# Design review: a nanobody against a sigma-70 family factor

The target was an RNA polymerase sigma factor (sigma-70 family) from Armatimonadota.

Target sequence: MAARQMEDVWRRFKGSGDSRARDAIINNYAYLVKITAGRVVSNLPPNLEREDLYTAGSMGLIKAVDQFDPGRQVKFETYAIALIRGAILESLREEDWVPRSIRERAKTLERAFFELELSLGRPPKED

Starting nanobody, numbered sequentially: QVQLQESGGGLVQAGGSLRLSCAASGNISGELSRGWYRQAPGKERELVAGISRRGRIKYADSVKGRFTISRDNAKNTVYLQMNSLKPEDTAVYYCAVFIREPTPDQPLRWYWGQGTQVTVSS

A model of the two together, with the target as the first chain:
Amino acid sequence: MAARQMEDVWRRFKGSGDSRARDAIINNYAYLVKITAGRVVSNLPPNLEREDLYTAGSMGLIKAVDQFDPGRQVKFETYAIALIRGAILESLREEDWVPRSIRERAKTLERAFFELELSLGRPPKED
Amino acid sequence: QVQLQESGGGLVQAGGSLRLSCAASGNISGELSRGWYRQAPGKERELVAGISRRGRIKYADSVKGRFTISRDNAKNTVYLQMNSLKPEDTAVYYCAVFIREPTPDQPLRWYWGQGTQVTVSS
Repeated sequence: MAARQMEDVWRRFKGSGDSRARDAIINNYAYLVKITAGRVVSNLPPNLEREDLYTAGSMGLIKAVDQFDPGRQVKFETYAIALIRGAILESLREEDWVPRSIRERAKTLERAFFELELSLGRPPKED
Repeated sequence: QVQLQESGGGLVQAGGSLRLSCAASGNISGELSRGWYRQAPGKERELVAGISRRGRIKYADSVKGRFTISRDNAKNTVYLQMNSLKPEDTAVYYCAVFIREPTPDQPLRWYWGQGTQVTVSS
């Protein structure tokens, strides 16, 4: 039932560009932003507002929803987590409000994820 | 429950200006950010401009220097001033708010307006 309902929602969005279907998908998967931001925050100084990571991560989720091909043999969650994490780390590197110490930590995290992806031959799963 | 109402779209010649408004109603106490997205036919919806609850602003590279986001907290309204408009700016413009809901577990949620058409003729 739920899997068939989500499949129908994806078909509606990708087939006709139905904006209500798109919004439903985004909100259905928004919990991945909290999970992914939580993982990144655990490696950062405690004085950063994690809510600012939520906004950046949600933009990564939107990109994931817009770009995902449901015909692929990859789970959406796996694809989305990678884009959410990338958007969070990019935001920490480039935005003017981010303290320098946090910016340097983000570079270290990006290198670690890049090296892990090379050793696995795929994007790392969150777990 | 949050509802968003855009206004200010229309037809304008290249080089012209428009100002979009987005009034929010309902409970936005958990707001994390507000912004404007746009979608041209056959293209993906893209961020145009965003403003966080702390006032931090981000622009798409394609609009930097031409567009300005601002807000009026007393009216719960966000504005997008669009100057030096180009035909490439033609799109439906959606305002959005991103919220941490005040319910248990505090889920994150996007709310969207219905969109307003901006058409820039050459």

All structures and binding changes here are computational predictions, not observations.

## The binder loops and target Lys34

Round 1 tried Leu32His + Gln106Tyr. Binder Leu32 had rested against target Glu51 and Tyr54, and Gln106 had made a backbone hydrogen bond to target Lys34. By the model's reckoning, the variant was a far weaker binder than the starting design, which remained the working design. No reliable pose emerged, though a polar ring may be a poor substitute for leucine beside the target's tyrosine.

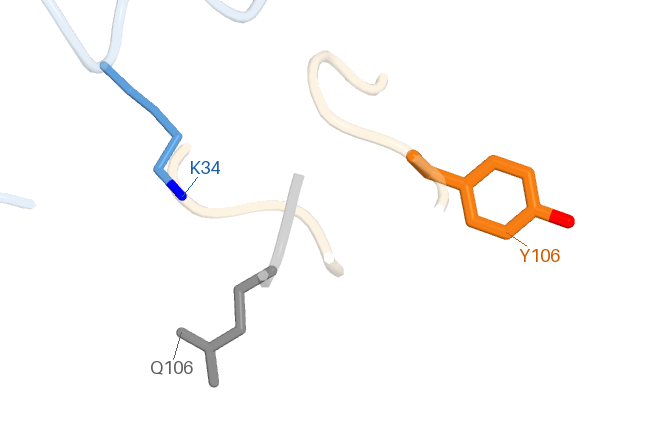
Gln106Tyr near target Lys34, overlaid on the earlier pose, with the old side chain gray, the new one orange and target residues blue. These views use one predicted model apiece and draw its polar contacts as dashes; some don't hold up in repeat predictions, and the text doesn't count them.

Round 2 made Arg56Tyr + Leu108Phe. Binder Arg56 had formed a salt bridge with target Asp52 and leaned on Trp97, while Leu108 sat among target Val33, Lys34 and Tyr54. Relative to the working design, the pair was predicted to bind much worse and was dropped. The model could not place it confidently. Lost charge pairing or crowding at 108 could each be responsible.

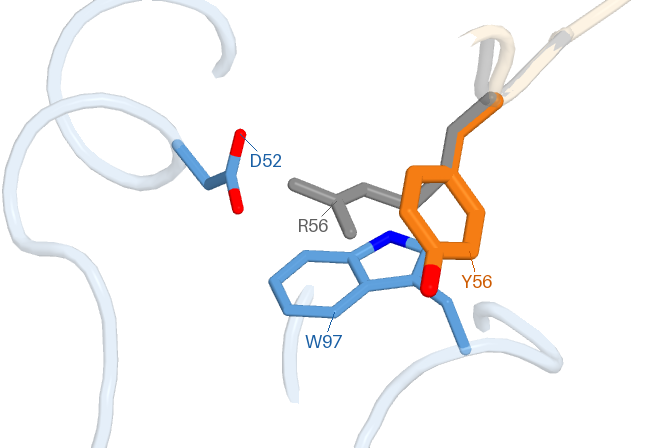
Arg56Tyr beside target Asp52 and Trp97, overlaid on the earlier pose.

Round 3 combined Gln106Pro + Arg109Tyr, at binder residues that had touched target Lys34 and Asn27, respectively. Placed in the working design, these changes shifted predicted binding sharply for the worse and were discarded. The pose was uncertain. Proline restricts the backbone and may have distorted CDR3 where its main chain met the target.

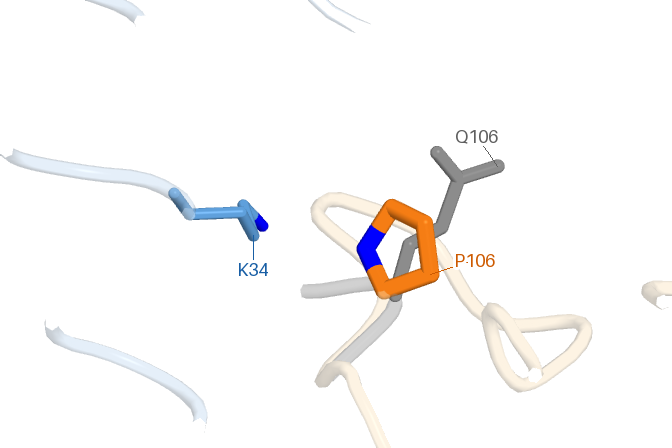
Gln106Pro with target Lys34.

## CDR3 and the target's helical face

Round 4 introduced Phe98Leu + Asp105Pro + Arg109His + Trp110Leu. Binder Phe98 had covered target Tyr54, Thr55 and Ser58. Asp105 had a backbone hydrogen bond to target Lys34, and Arg109 touched target Asn27. Trp110 lay against target Ile26, Ser58 and Ile62, with a backbone bond to Asn27. Per the model, the set greatly lowered affinity, and it was not kept. With four changes and no dependable pose, the cause could not be assigned.

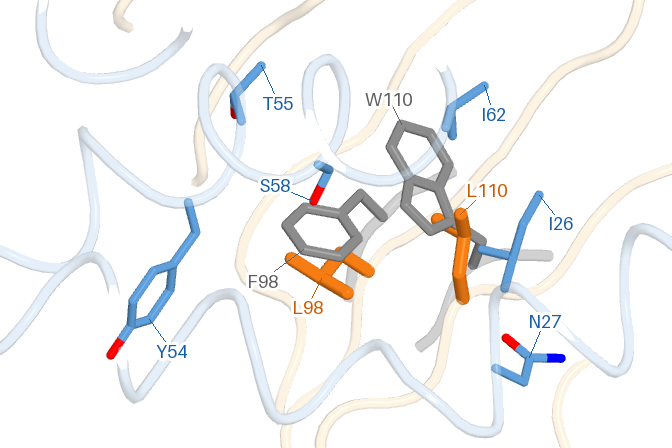
Trp110Leu and Phe98Leu among target Ile26, Asn27, Tyr54, Thr55, Ser58 and Ile62.

Round 5 paired Arg54His + Leu108Trp. Binder Arg54 had formed a salt bridge with target Glu49, and Leu108 occupied the site by target Val33. The predicted effect on target engagement was a large reduction, so the working design stood. No clear binding mode appeared. Tryptophan may have been too bulky, and the mostly neutral histidine would replace arginine's charge poorly.

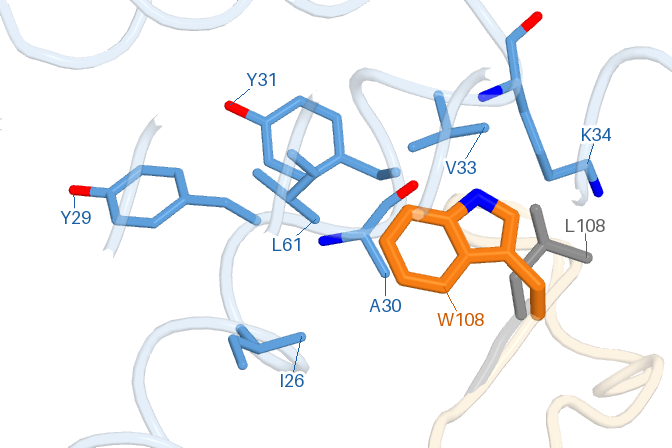
Leu108Trp near target Ile26, Ala30, Val33 and Lys34, overlaid on the earlier pose.

Round 6 tested Arg53Asn + Phe98Ile + Leu108Thr + Trp110Ser. Binder Arg53 had paired with target Glu51, and the other three had provided much of CDR3's nonpolar contact with the helices. The model rated this variant a far weaker binder, and it was set aside. Its placement was unresolved, plausibly because it surrendered a salt bridge and considerable hydrophobic surface together.

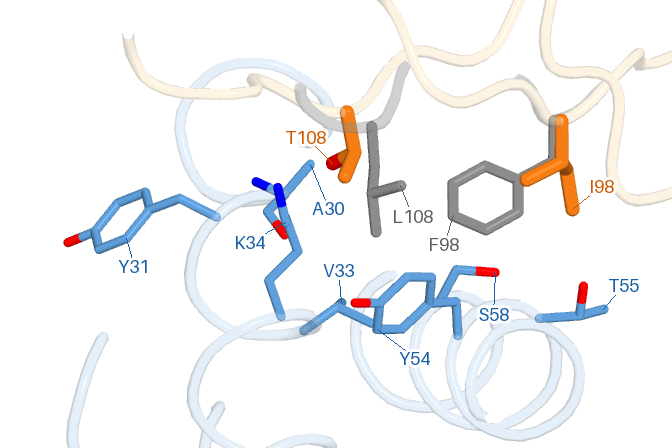
Phe98Ile and Leu108Thr near target Val33, Lys34, Tyr54, Thr55 and Ser58, overlaid on the earlier pose.

## Around target Glu51, Asp52 and Thr55

Round 7 made Leu32Lys + Ser33Asn + Arg56Tyr + Arg109Tyr. The old binder residues had touched, in order, target Glu51 and Tyr54, Thr55, Asp52 and Trp97, and Asn27. Compared with the working design, the variant was expected to bind much worse and was dropped. It had no trustworthy pose. Both tyrosine changes had now appeared in two losing variants, though neither had been tested alone.

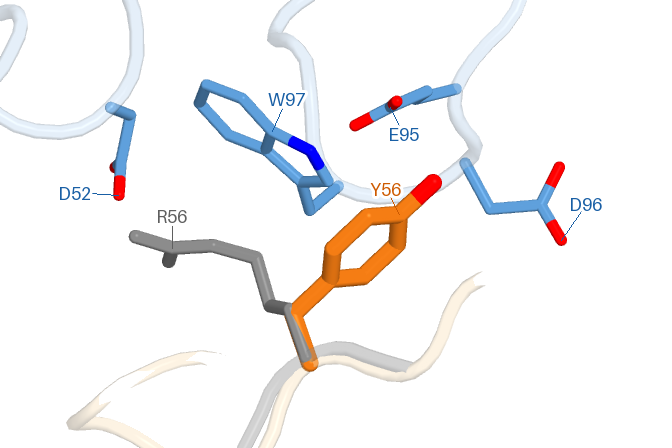
Arg56Tyr near target Asp52, Glu95, Asp96 and Trp97, overlaid on the earlier pose.

Round 8 tried Arg53Lys + Leu108Ile, at the binder's salt bridge to target Glu51 and its contact with target Val33, Lys34 and Tyr54. These changes moved predicted binding strongly downward and were not retained. The model found no convincing complex. Since charge and hydrophobicity were preserved, reach or shape probably mattered at one position or both: lysine is shorter than arginine, and isoleucine branches closer to the backbone than leucine.

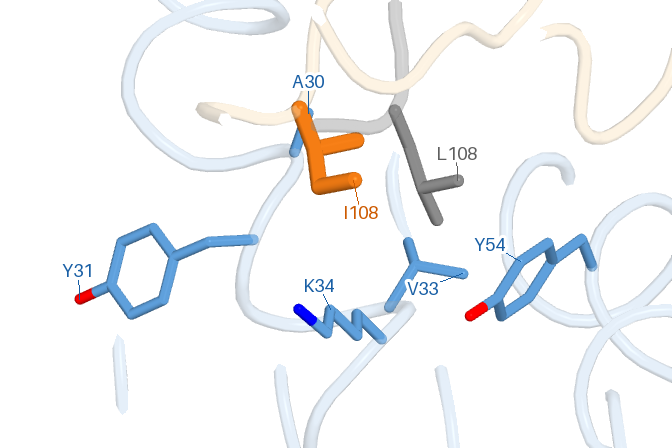
Leu108Ile among target Ala30, Tyr31, Val33, Lys34 and Tyr54.

## Target Ser58 and its neighbors

Round 9 combined Phe98Tyr + Trp110Lys, replacing binder rings that had both touched target Ser58. According to the model, affinity fell steeply, and the working design was unchanged. The pose was again uncertain. A charge beside target Ile26 and Ile62 could be costly, as could burying an extra hydroxyl at 98.

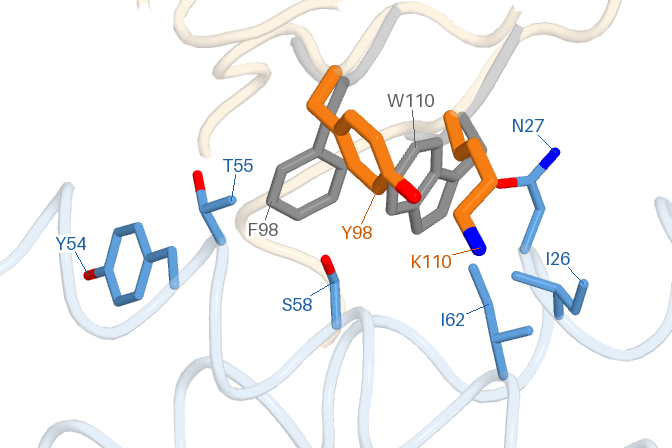
Phe98Tyr and Trp110Lys near target Ile26, Tyr54, Ser58 and Ile62, overlaid on the earlier pose.

Round 10 made Ser52Thr + Phe98Leu. Binder Ser52 had no consistent target contact, while Phe98 spanned target Tyr54, Thr55 and Ser58. Predicted engagement improved, and the variant became the working design. Thr52 now touched target Thr55, Leu98 kept only the Ser58 contact, and binder Arg54 stopped resting against target Glu49. Threonine's added methyl may have filled space by Thr55 as the smaller leucine withdrew, but the two changes could not be credited separately.

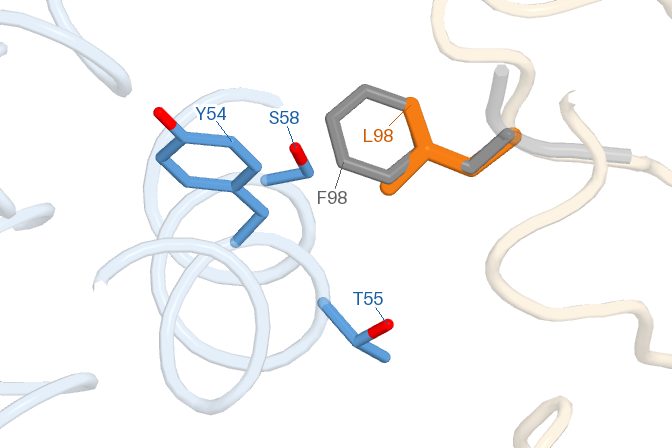
Phe98Leu beside target Tyr54, Thr55 and Ser58.

## CDR3 between target Glu51 and Asn27

Round 11 introduced Arg100Ile + Asp105Ser + Pro107Ala + Leu108Ser. Binder Arg100 had formed a salt bridge with target Glu51. Asp105 had bonded through the backbone to target Lys34, Pro107 had grazed it, and Leu108 lay between it and target Val33 and Tyr54. In the model this was a far weaker binder, and it was discarded. No firm pose remained, perhaps because charge pairing, loop rigidity and nonpolar contact were all reduced.

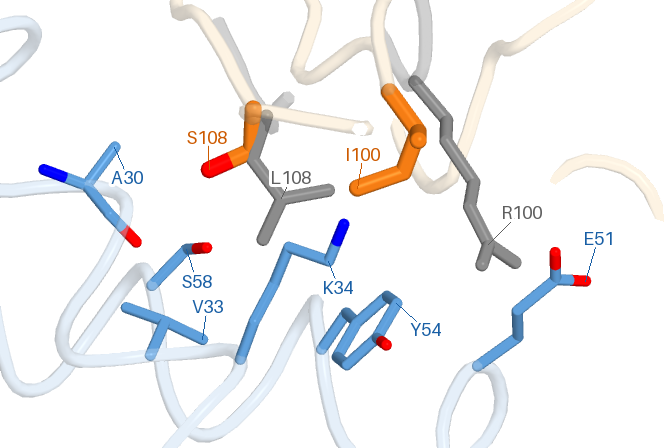
Leu108Ser and Arg100Ile near target Val33, Lys34, Glu51 and Tyr54, overlaid on the earlier pose.

Round 12 paired Arg100Lys + Arg109His. Binder Arg100 had been bridging to target Glu51, while Arg109 by now only brushed target Asn27. Relative to the working design, the pair was predicted to bind better and was carried forward. Lys100 kept the salt bridge, His109 lay against Asn27 and hydrogen-bonded to it, and binder Glu44 gained a hydrogen bond to target Gln67. A compact polar ring may suit the neutral amide better than a long, flexible arginine, although neither change was isolated.

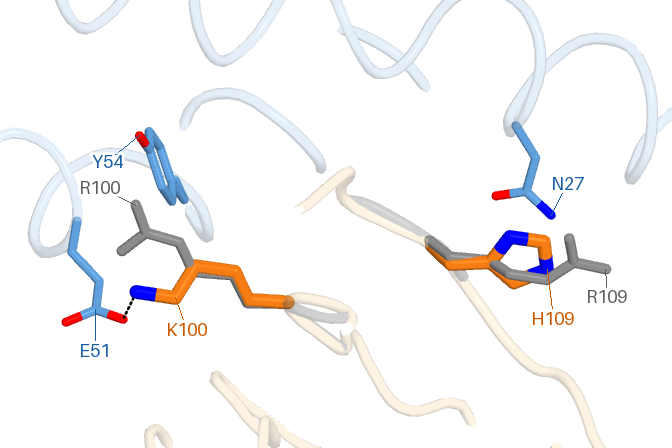
Arg100Lys and Arg109His with target Asn27, Glu51 and Tyr54.

## The contacts at target Tyr54, Met59 and Ile62

Round 13 tested Glu31Ile + Leu32Ile + Arg54Tyr + Trp110Leu. Binder Glu31 had no steady contact, Leu32 touched target Glu51 and Tyr54, and Arg54 was now paired with target Asp52. Trp110 still met target Ile26, Asn27, Ser58 and Ile62. Together the changes shifted predicted binding favorably, giving a new working design.

Ile31 made no lasting contact, Ile32 kept leucine's partners, and the binder's new Tyr54 only skimmed target Glu51 and Asp52. Leu110 lost target Ser58 but retained both isoleucines and the backbone bond to Asn27. These contacts did not explain the gain. Three of round 4's changes had now appeared in improved designs, leaving Asp105Pro the likeliest culprit there, though the backgrounds differed.

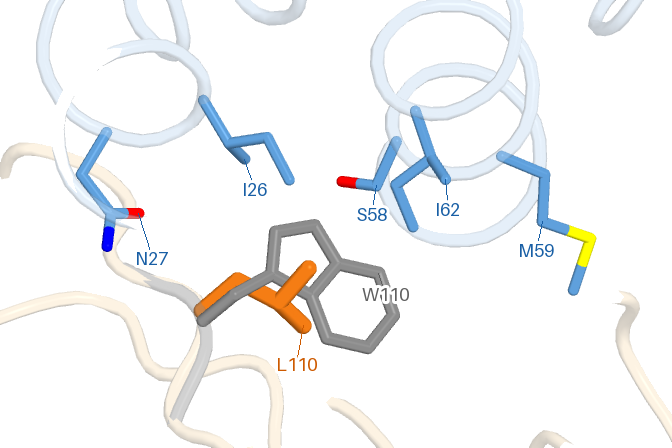
Trp110Leu among target Ile26, Asn27, Ser58, Met59 and Ile62.

Round 14 made Lys58Gln + Leu98Asn. Binder Lys58 had lain against target Met59 and formed a salt bridge with Glu95, and Leu98 had been touching target Tyr54 and Ser58. Per the model, the pair greatly lowered affinity, and it was dropped. No credible pose resulted. Losing the charge or putting an amide into a site previously filled by hydrophobic residues could account for this.

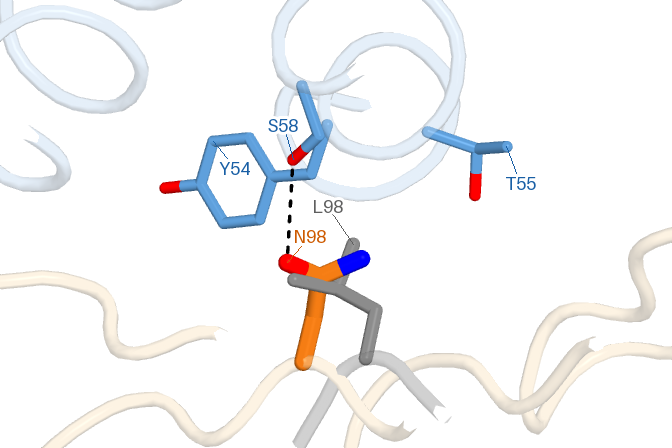
Leu98Asn beside target Tyr54, Thr55 and Ser58.

Round 15 combined Lys100Arg + Gln106Leu + His109Met + Leu110Met. Binder Lys100 had paired with target Glu51, Gln106 had bonded to target Lys34, His109 had bonded to target Asn27, and Leu110 had touched target Ile26 and Ile62. Predicted engagement was greatly reduced, so the working design stayed. The salt bridge and the backbone bonds at 106 and 110 survived, but Met109 lost the hydrogen bond to Asn27 and Met110 lost Ile26. Those losses probably contributed, whereas arginine at 100 had been tolerated earlier.

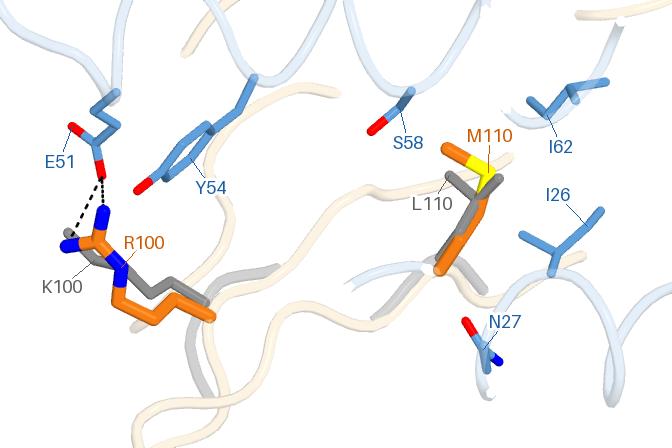
Leu110Met and Lys100Arg near target Ile26, Asn27, Glu51 and Ile62.

## The whole interface

The best design came from round 13 and carried Glu31Ile + Leu32Ile + Ser52Thr + Arg54Tyr + Phe98Leu + Arg100Lys + Arg109His + Trp110Leu. It was predicted to bind far better than the start, with a confidently modelled interface.

Final sequence: QVQLQESGGGLVQAGGSLRLSCAASGNISGIISRGWYRQAPGKERELVAGITRYGRIKYADSVKGRFTISRDNAKNTVYLQMNSLKPEDTAVYYCAVLIKEPTPDQPLHLYWGQGTQVTVSS

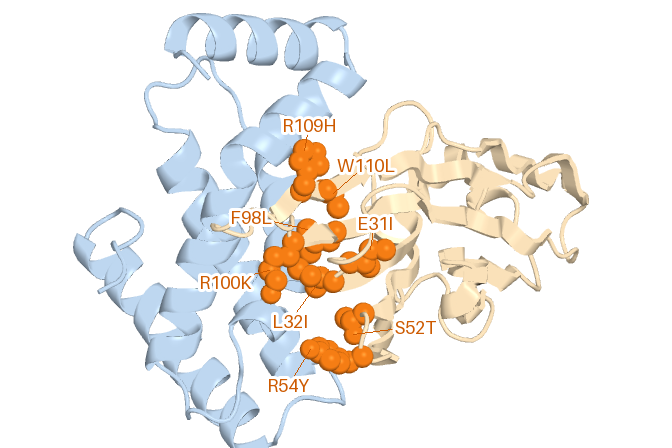
The final complex, with the target pale blue, the binder pale orange and side chains that differ from the start as orange spheres.

The predictions favored nonpolar side chains along the target's helices: binder Ile32 by target Tyr54, Leu98 by Tyr54 and Ser58, Leu108 by Val33 and Lys34, and Leu110 by Ile26 and Ile62. Binder framework residues extended this surface, with Tyr37 and Trp112 on target Ile62 and Leu47 on Met59.

They also favored positive charges facing the target's acids: binder Arg53 and Lys100 at Glu51, Arg56 at Asp52, and Lys58 at Glu95. Arginine at binder position 54 was dispensable. Hydrogen bonds completed the fit, from binder His109 to target Asn27, Ser33 to Thr55 and Glu44 to Gln67, along with backbone bonds at binder 105, 106 and 110.

Because changes always came in groups, the cautions are provisional. The predictions disfavored every variant that replaced binder Leu108, Arg53, Arg56 or Lys58, put proline at 105 or 106, or placed a polar or charged side chain at 32, 98 or 110.